Designing a minibinder for a Schleiferilactobacillus phosphoesterase

A phenylalanine in a loop of the Schleiferilactobacillus phosphoesterase offers its ring to a binder, in a site that also includes methionines, arginines and histidines. The starting minibinder, 63 residues long, meets this site with its second and third helices and its C-terminal tail.

Target sequence: MKAMVVSDTHGDREILAKILDHFQDQVDAFFYCGDSELPASDPLWQSYYAVRGNMDFDADYPMARVEHVKGFTVYETHGHRLGVSMGTAKLEEHAQAVNADCAFYGHTHALEAHMNGPLLVLNPGSISQPRSYQQYGGTCAVVTMAATQAAVTFYDRALHPIPELAQSFAR

Starting binder: GMTNEEIYNLLKELYETSYLAFLYAVVRLTNAAEEEMDEDTFEYIYDVADELDEEHGRGLFKH

Predicted structure:
């Protein structure tokens, strides 16, 4: 499975359209981890699996999603309600309860990837307002999941890979 | 920082006066609790917000 993961655009609709146009033939799915500040009815959400962030005041967004892509299960939430700024334990418990292979979250604007057993936990960072690795001007991520490996490639706003941030894990 | 009584009274007053001001107050108060690593206050703010918003059936803060 290959998935594009984007979060925390805070009104930057144009970058979401740019990412979609660039990656639509390269990935199997698009995930948006919340805080778009767009209405839940935006046509972009026909192409992205979007969730509600803490700055999204539209009750038509789901708080979380469970998606099945190429035989992998993805748990997606913004994570604000689960207190992800104070640790990811509650997020990981929710993902494990649905037997997820990936947990995608946002909110912190700080990119992060780690394994909890076979579970990949990923924050793509903010594409618009990063709080970590700010020299790159904002990030999104491509996740590649296989039976025995997980890999994460981060991209900048020009959609160039950032090789020093890439990570690979055994699973 | 604010006591739980002060948080409740503020959020209730804003909820009754301006729904938009209430929504932004929840964001600002929870962000501040997160910066202080104050899990108890963080959970209390969301519990109050969920209770107040449930009375109007909007459901924005449900788990």

All structures and effects on binding described here are computed predictions, and none is a laboratory measurement. Each mutant makes one change to the binder that is the running best, initially the starting design, and is compared with it.

1. What happens when p.Tyr24Ala shortens a side chain on the binder's second helix? Computed binding goes down, and Tyr24 stays. The tyrosine lies against target Met55 and Phe57, whereas alanine keeps no steady contact with the target. A lone methyl group is probably too short to reach this nonpolar patch and shield it from water.

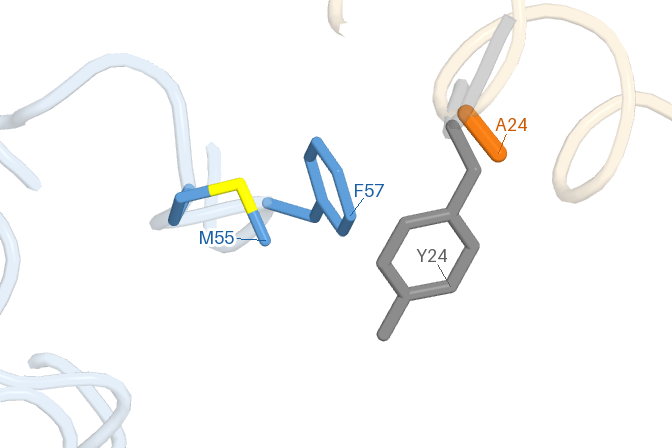
The p.Tyr24Ala change, with the old side chain in gray, the new one in orange, and target Met55 and Phe57 in blue. Only one of the repeated predictions is pictured each time, with dashes for its possible hydrogen bonds; the text counts only contacts that most of the models share.

2. How does p.Glu34Arg, a charge reversal further along that helix, fare? It brings a large predicted loss and is dropped. Glu34 rests against target Ser85 and His107 and hydrogen-bonds to both, but with arginine the binder cannot be placed reliably. A carboxylate accepts hydrogen bonds while the longer arginine donates them, so the new side chain plausibly mismatches these partners.

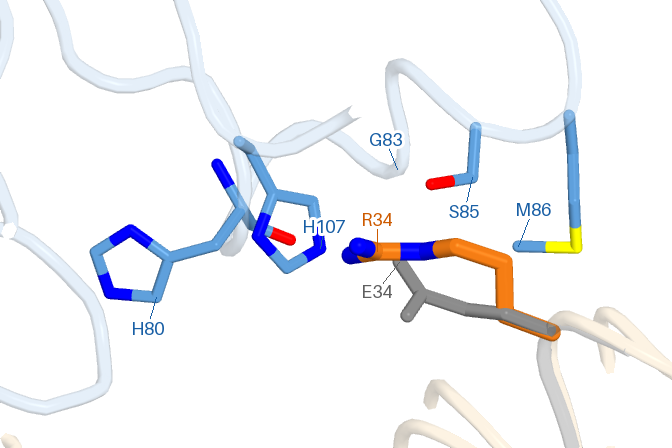
The p.Glu34Arg mutant laid onto the earlier pose, near target Ser85, Met86 and His107.

3. What does one extra carbon do in p.Val27Leu, also on the second helix? Predicted binding is much weaker, so valine remains. Val27 sits against target Met55 and Phe57, and the leucine mutant yields no trustworthy arrangement of the complex. Both side chains are hydrophobic, which points to size or shape as the likely difficulty.

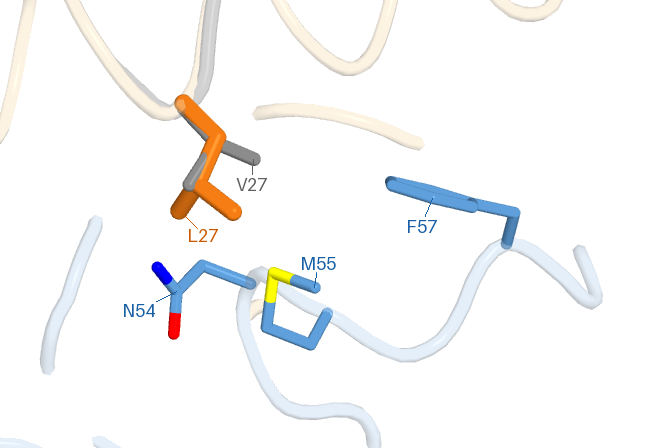
The p.Val27Leu mutant overlaid on the earlier pose, beside target Asn54, Met55 and Phe57.

4. On the third helix, what follows from trading an acid for an aromatic ring with p.Glu39Phe? The change is predicted to destabilize the complex and is not kept. Glu39 touches target Met86 and forms a salt bridge with target Lys90. Phenylalanine retains only the methionine contact, while binder His63 gains one with target Met63. The bulky ring may suit this spot poorly, though this mutant alone cannot separate that from the loss of charge.

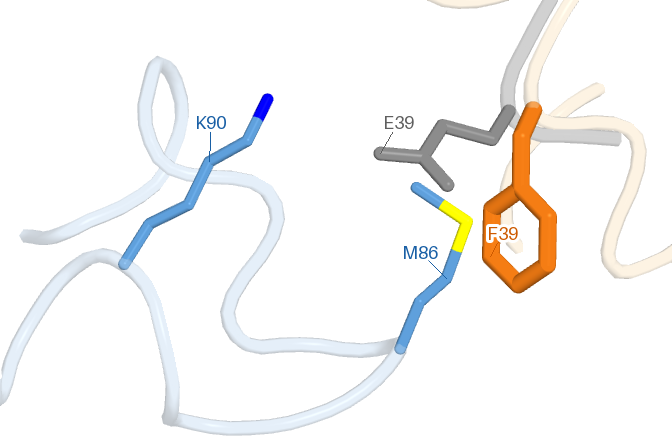
The p.Glu39Phe change beside target Met86 and Lys90.

5. Suppose p.Glu34Gln removes the charge at position 34 while preserving the shape: what then? Computed binding goes down sharply, and the glutamate is retained. Where Glu34 bonds to target Ser85 and His107, the glutamine mutant has no dependable docking position. An amide can still form hydrogen bonds, so the result suggests a need for the negative charge or for both accepting oxygens.

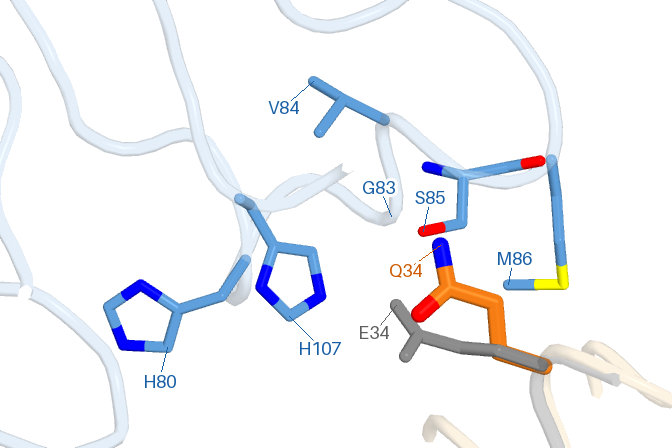
The p.Glu34Gln mutant laid onto the earlier pose, with target His80, Ser85 and His107.

6. How does p.Val27Ile, which keeps valine's branch next to the backbone, compare? It is expected to reduce affinity greatly, and Val27 again stays. The binder's placement becomes uncertain, so no contacts can be compared with those of valine on target Met55 and Phe57. Since leucine and isoleucine arrange the added bulk differently yet fare alike, a lack of room is the simplest inference.

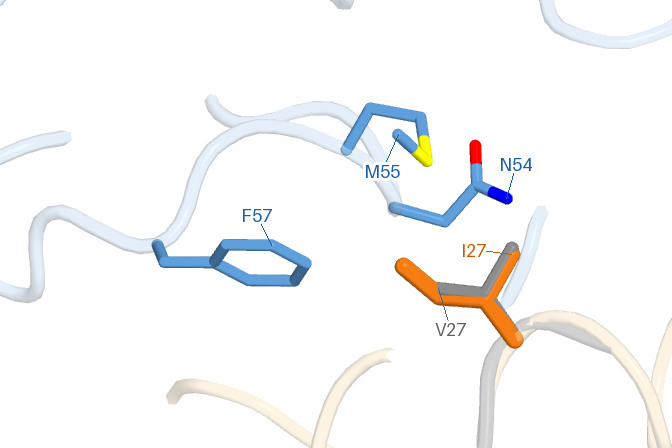
The p.Val27Ile mutant superimposed on the earlier pose, near target Asn54, Met55 and Phe57.

7. What comes of a branched aliphatic side chain at position 39, p.Glu39Ile? Predicted binding is about the same, and the running best stands. Isoleucine keeps the contact with target Met86 and gives up the salt bridge to target Lys90. That bridge therefore looks dispensable, and the earlier loss with phenylalanine more likely reflects the size or shape of its ring.

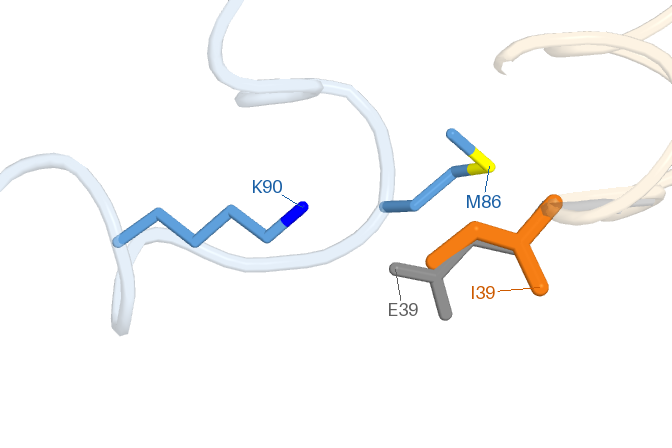
The p.Glu39Ile change with target Met86 and Lys90.

8. What is the effect of p.Tyr46Asn, which puts a small amide on the third helix? Computed binding holds roughly level, and the change is not adopted. Tyr46 leans on target Arg81, and asparagine maintains that contact while adding a hydrogen bond. Elsewhere, binder Val27 reaches target Asn54 and binder His63 leaves Arg81. These gains and losses may cancel.

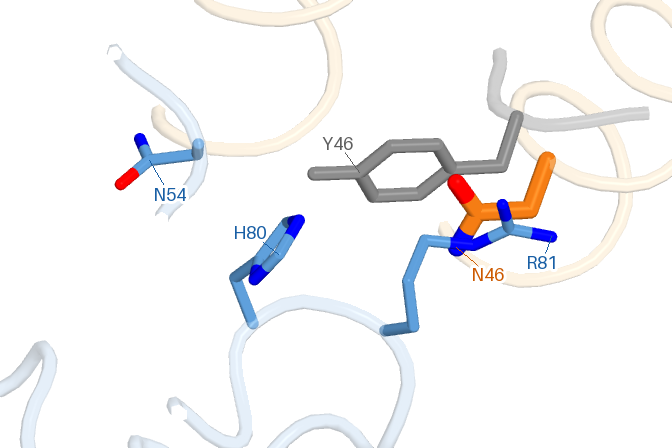
The p.Tyr46Asn change near target Asn54, His80 and Arg81.

9. And if p.Tyr46Glu places a negative charge there? The result is a predicted loss, so Tyr46 remains. Glutamate still lies against target Arg81 and now forms a salt bridge with it, so the contacts do not explain the outcome. One possibility is that stripping water from the carboxylate costs more than the ion pair returns, a cost that is lower for neutral tyrosine and asparagine.

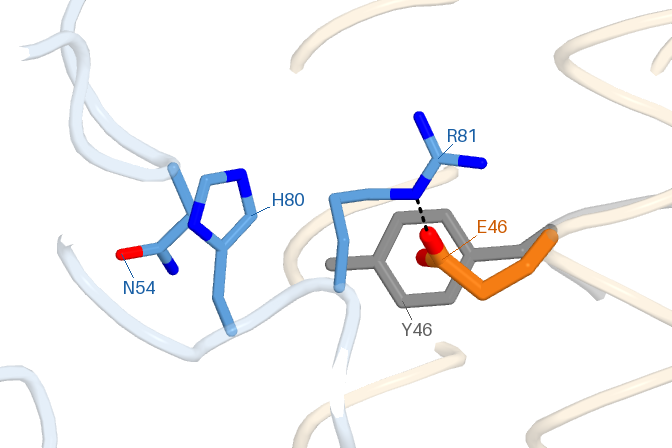
The p.Tyr46Glu change alongside target Asn54, His80 and Arg81.

10. In the binder's tail, what does p.Phe61His do? It makes no clear difference to predicted binding, and Phe61 is kept. The phenylalanine has a backbone hydrogen bond to target Arg81, while histidine makes no lasting contact. Neighboring binder Leu60 also loses its backbone bond to target Arg52 and its contact with target Ala59. Why these losses cost so little is not evident from the contacts.

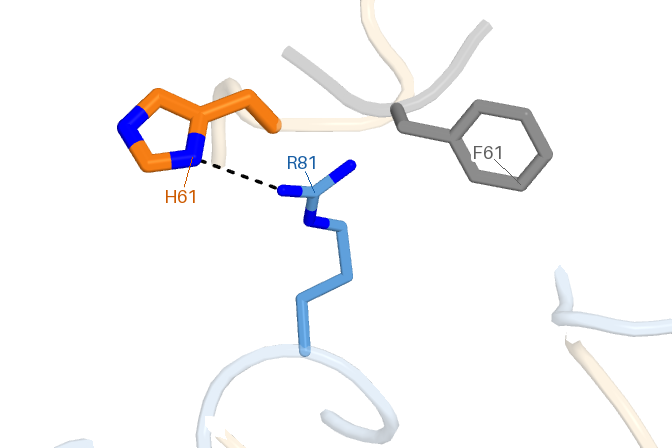
The p.Phe61His change near target Arg81, with the old binder laid onto the new pose.

11. One residue earlier, how does the complex respond to p.Leu60Phe? Computed binding goes up markedly, and this mutant becomes the running best. Like leucine, Phe60 has a backbone hydrogen bond to target Arg52 and touches target Phe57 and Ala59, but it also lies against Arg52. Binder His63 gains contacts with target Met63, Leu82 and His94, while binder Tyr24 leaves target Met55. A broad, flat ring suits both aromatic and arginine neighbors, and it may help seat the whole tail.

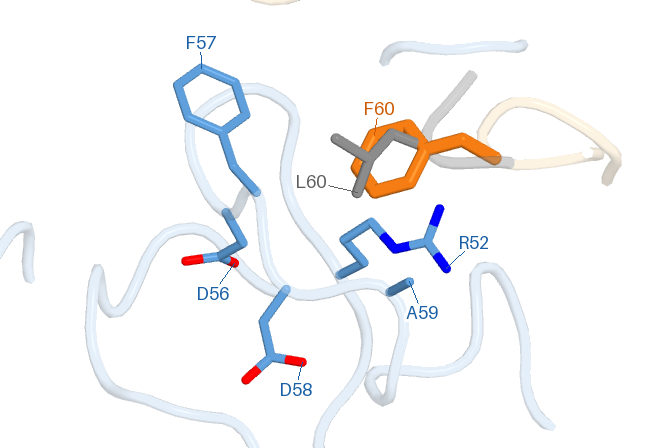
The p.Leu60Phe change among target Arg52, Phe57 and Ala59.

12. What about p.Met37Tyr, in the loop between the second and third helices? Expected affinity is essentially unchanged, so Met37 stays. Either side chain rests on target Met86, and the mutant loses the contact between binder His63 and target His94. The flexible target methionine seems to accept a ring about as readily as another methionine.

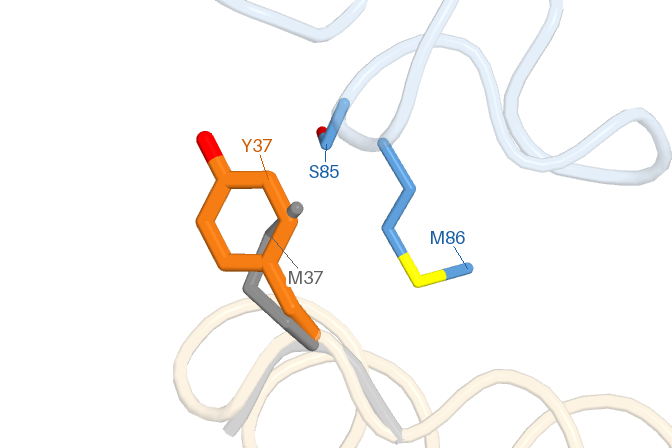
The p.Met37Tyr change next to target Ser85 and Met86.

13. What follows when p.Phe42Gly removes a side chain from the third helix? It is predicted to destabilize the complex severely and is discarded. Phe42 covers target Gly83 and Met86, and glycine holds on to neither. Binder Asp50 loses a salt bridge to target Arg81, and binder His63 leaves target Met63 and Leu82 while gaining a hydrogen bond to Arg81. A target glycine lets a ring approach closely, so removing that ring probably leaves a gap, and the new glycine may also loosen the binder's helix.

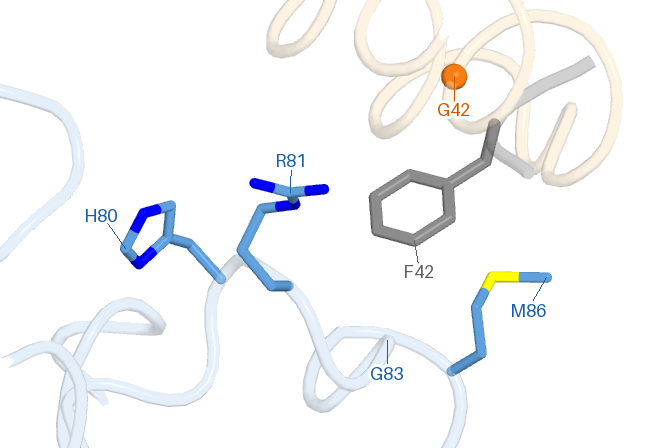
The p.Phe42Gly change with target Arg81, Gly83 and Met86.

14. How does a small acid perform at position 60, in p.Phe60Asp? Predicted binding is far weaker, and Phe60 is retained. The backbone hydrogen bond to target Arg52 survives, but the packing against target Arg52, Phe57 and Ala59 disappears. Binder His63 also parts from target Arg81, Leu82 and His94. The value of this position appears to lie in covering surface, which a short charged group does poorly even beside an arginine.

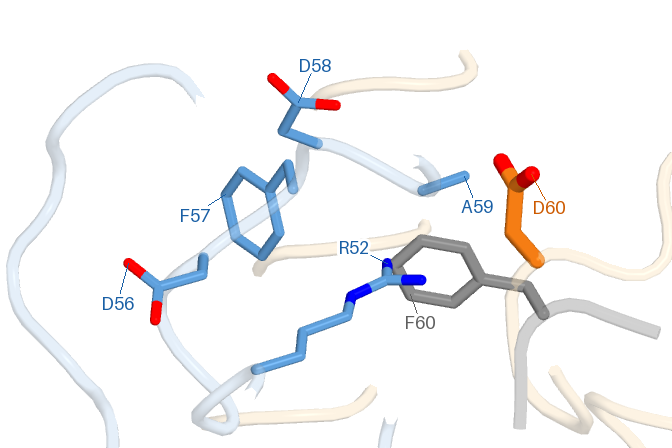
The p.Phe60Asp change near target Arg52, Phe57 and Ala59.

15. What does a long, positive side chain do there, in p.Phe60Arg? It gives a large predicted loss and is set aside. Arginine keeps the backbone bond to target Arg52 and reaches target Ala59, but lacks the ring's packing against Arg52 and target Phe57. Binder His63 again loses target Arg81, Leu82 and His94. With both charges disfavored, a nonpolar side chain here seems to anchor the rest of the tail.

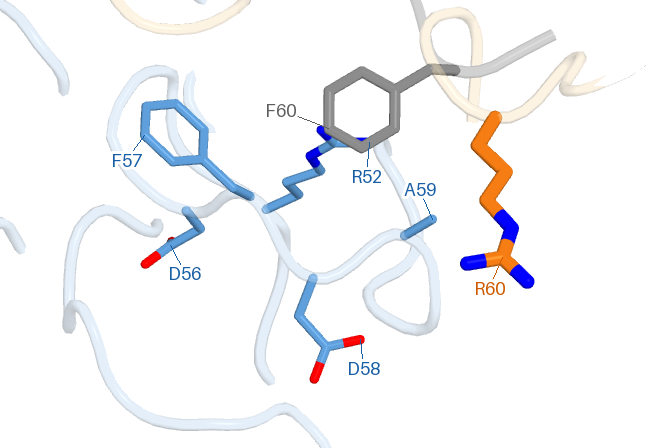
The p.Phe60Arg change beside target Arg52, Phe57 and Ala59.

16. Back on the second helix, what is the outcome of p.Glu34Tyr? Computed binding falls steeply, so Glu34 stays. In the running best, the glutamate touches target Ser85 and hydrogen-bonds to target His107, whereas no convincing complex emerges with tyrosine. Arginine, glutamine and tyrosine differ widely in shape but all lack a carboxylate, which strengthens the inference that this group is what the site needs.

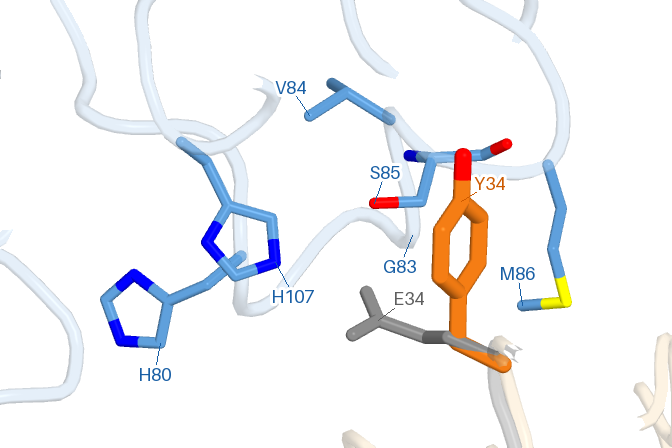
The p.Glu34Tyr mutant laid onto the earlier pose, near target Ser85, Met86 and His107.

17. At the binder's C terminus, what results from p.His63Ile? The change is expected to enhance affinity, and it joins Phe60 in the running best. Histidine contacts target Met63, Arg81, Leu82 and His94. Isoleucine exchanges His94 for target Ala64 and keeps the others. Methionine, alanine, leucine and the carbon stem of arginine offer a largely nonpolar surface, which probably suits a hydrocarbon better than a polar imidazole.

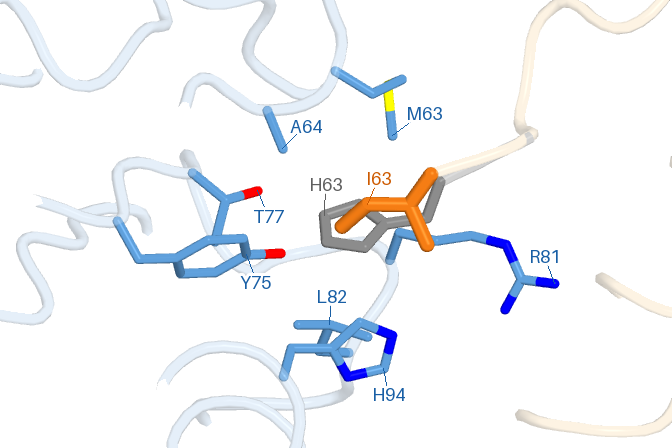
The p.His63Ile change among target Met63, Ala64, Arg81, Leu82 and His94.

18. How does p.Tyr24Arg, a long charged side chain in place of a ring, turn out? Predicted binding stays about level, and the tyrosine is kept. In the running best, Tyr24 touches only target Phe57, and arginine does the same. Set beside the loss with alanine in the starting design, this suggests that reaching the target's ring matters more here than being aromatic.

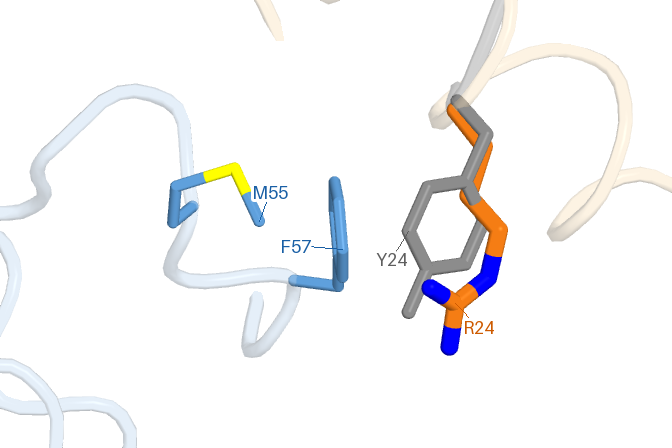
The p.Tyr24Arg change with target Met55 and Phe57.

The best design overall is p.Leu60Phe/p.His63Ile. Its interface is modelled with confidence, and its predicted binding is far stronger than that of the starting design.

Final binder: GMTNEEIYNLLKELYETSYLAFLYAVVRLTNAAEEEMDEDTFEYIYDVADELDEEHGRGFFKI

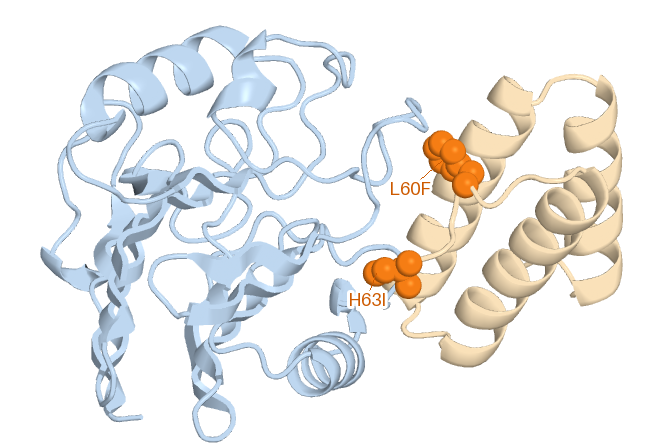
The whole final complex, with the target in pale blue, the binder in pale orange and the p.Leu60Phe/p.His63Ile side chains as orange spheres.

Against this target, the predictions favor a hydrophobic binder tail. Position 60 does best with phenylalanine, lying against target Arg52, Phe57 and Ala59, and position 63 prefers isoleucine to histidine beside target Met63, Ala64 and Leu82. Target Phe57 is further surrounded by binder Leu20 and Leu23, both untested, by a compact valine at 27, and by a side chain at 24 long enough to reach it. Elsewhere, the predictions favor glutamate at 34, facing target Ser85 and His107, and keeping the phenylalanine at 42 over target Gly83 and Met86.

Binder positions 37, 39, 46 and 61 each tolerate a substitute, though none tried brings a predicted gain. The computed results argue against a charge at 60, extra bulk at 27, replacing the acid at 34, stripping the side chain at 24 or 42, phenylalanine at 39 and glutamate at 46. They also caution against judging a design by its salt bridges, since one can vanish at no predicted cost and another can appear while computed binding goes down.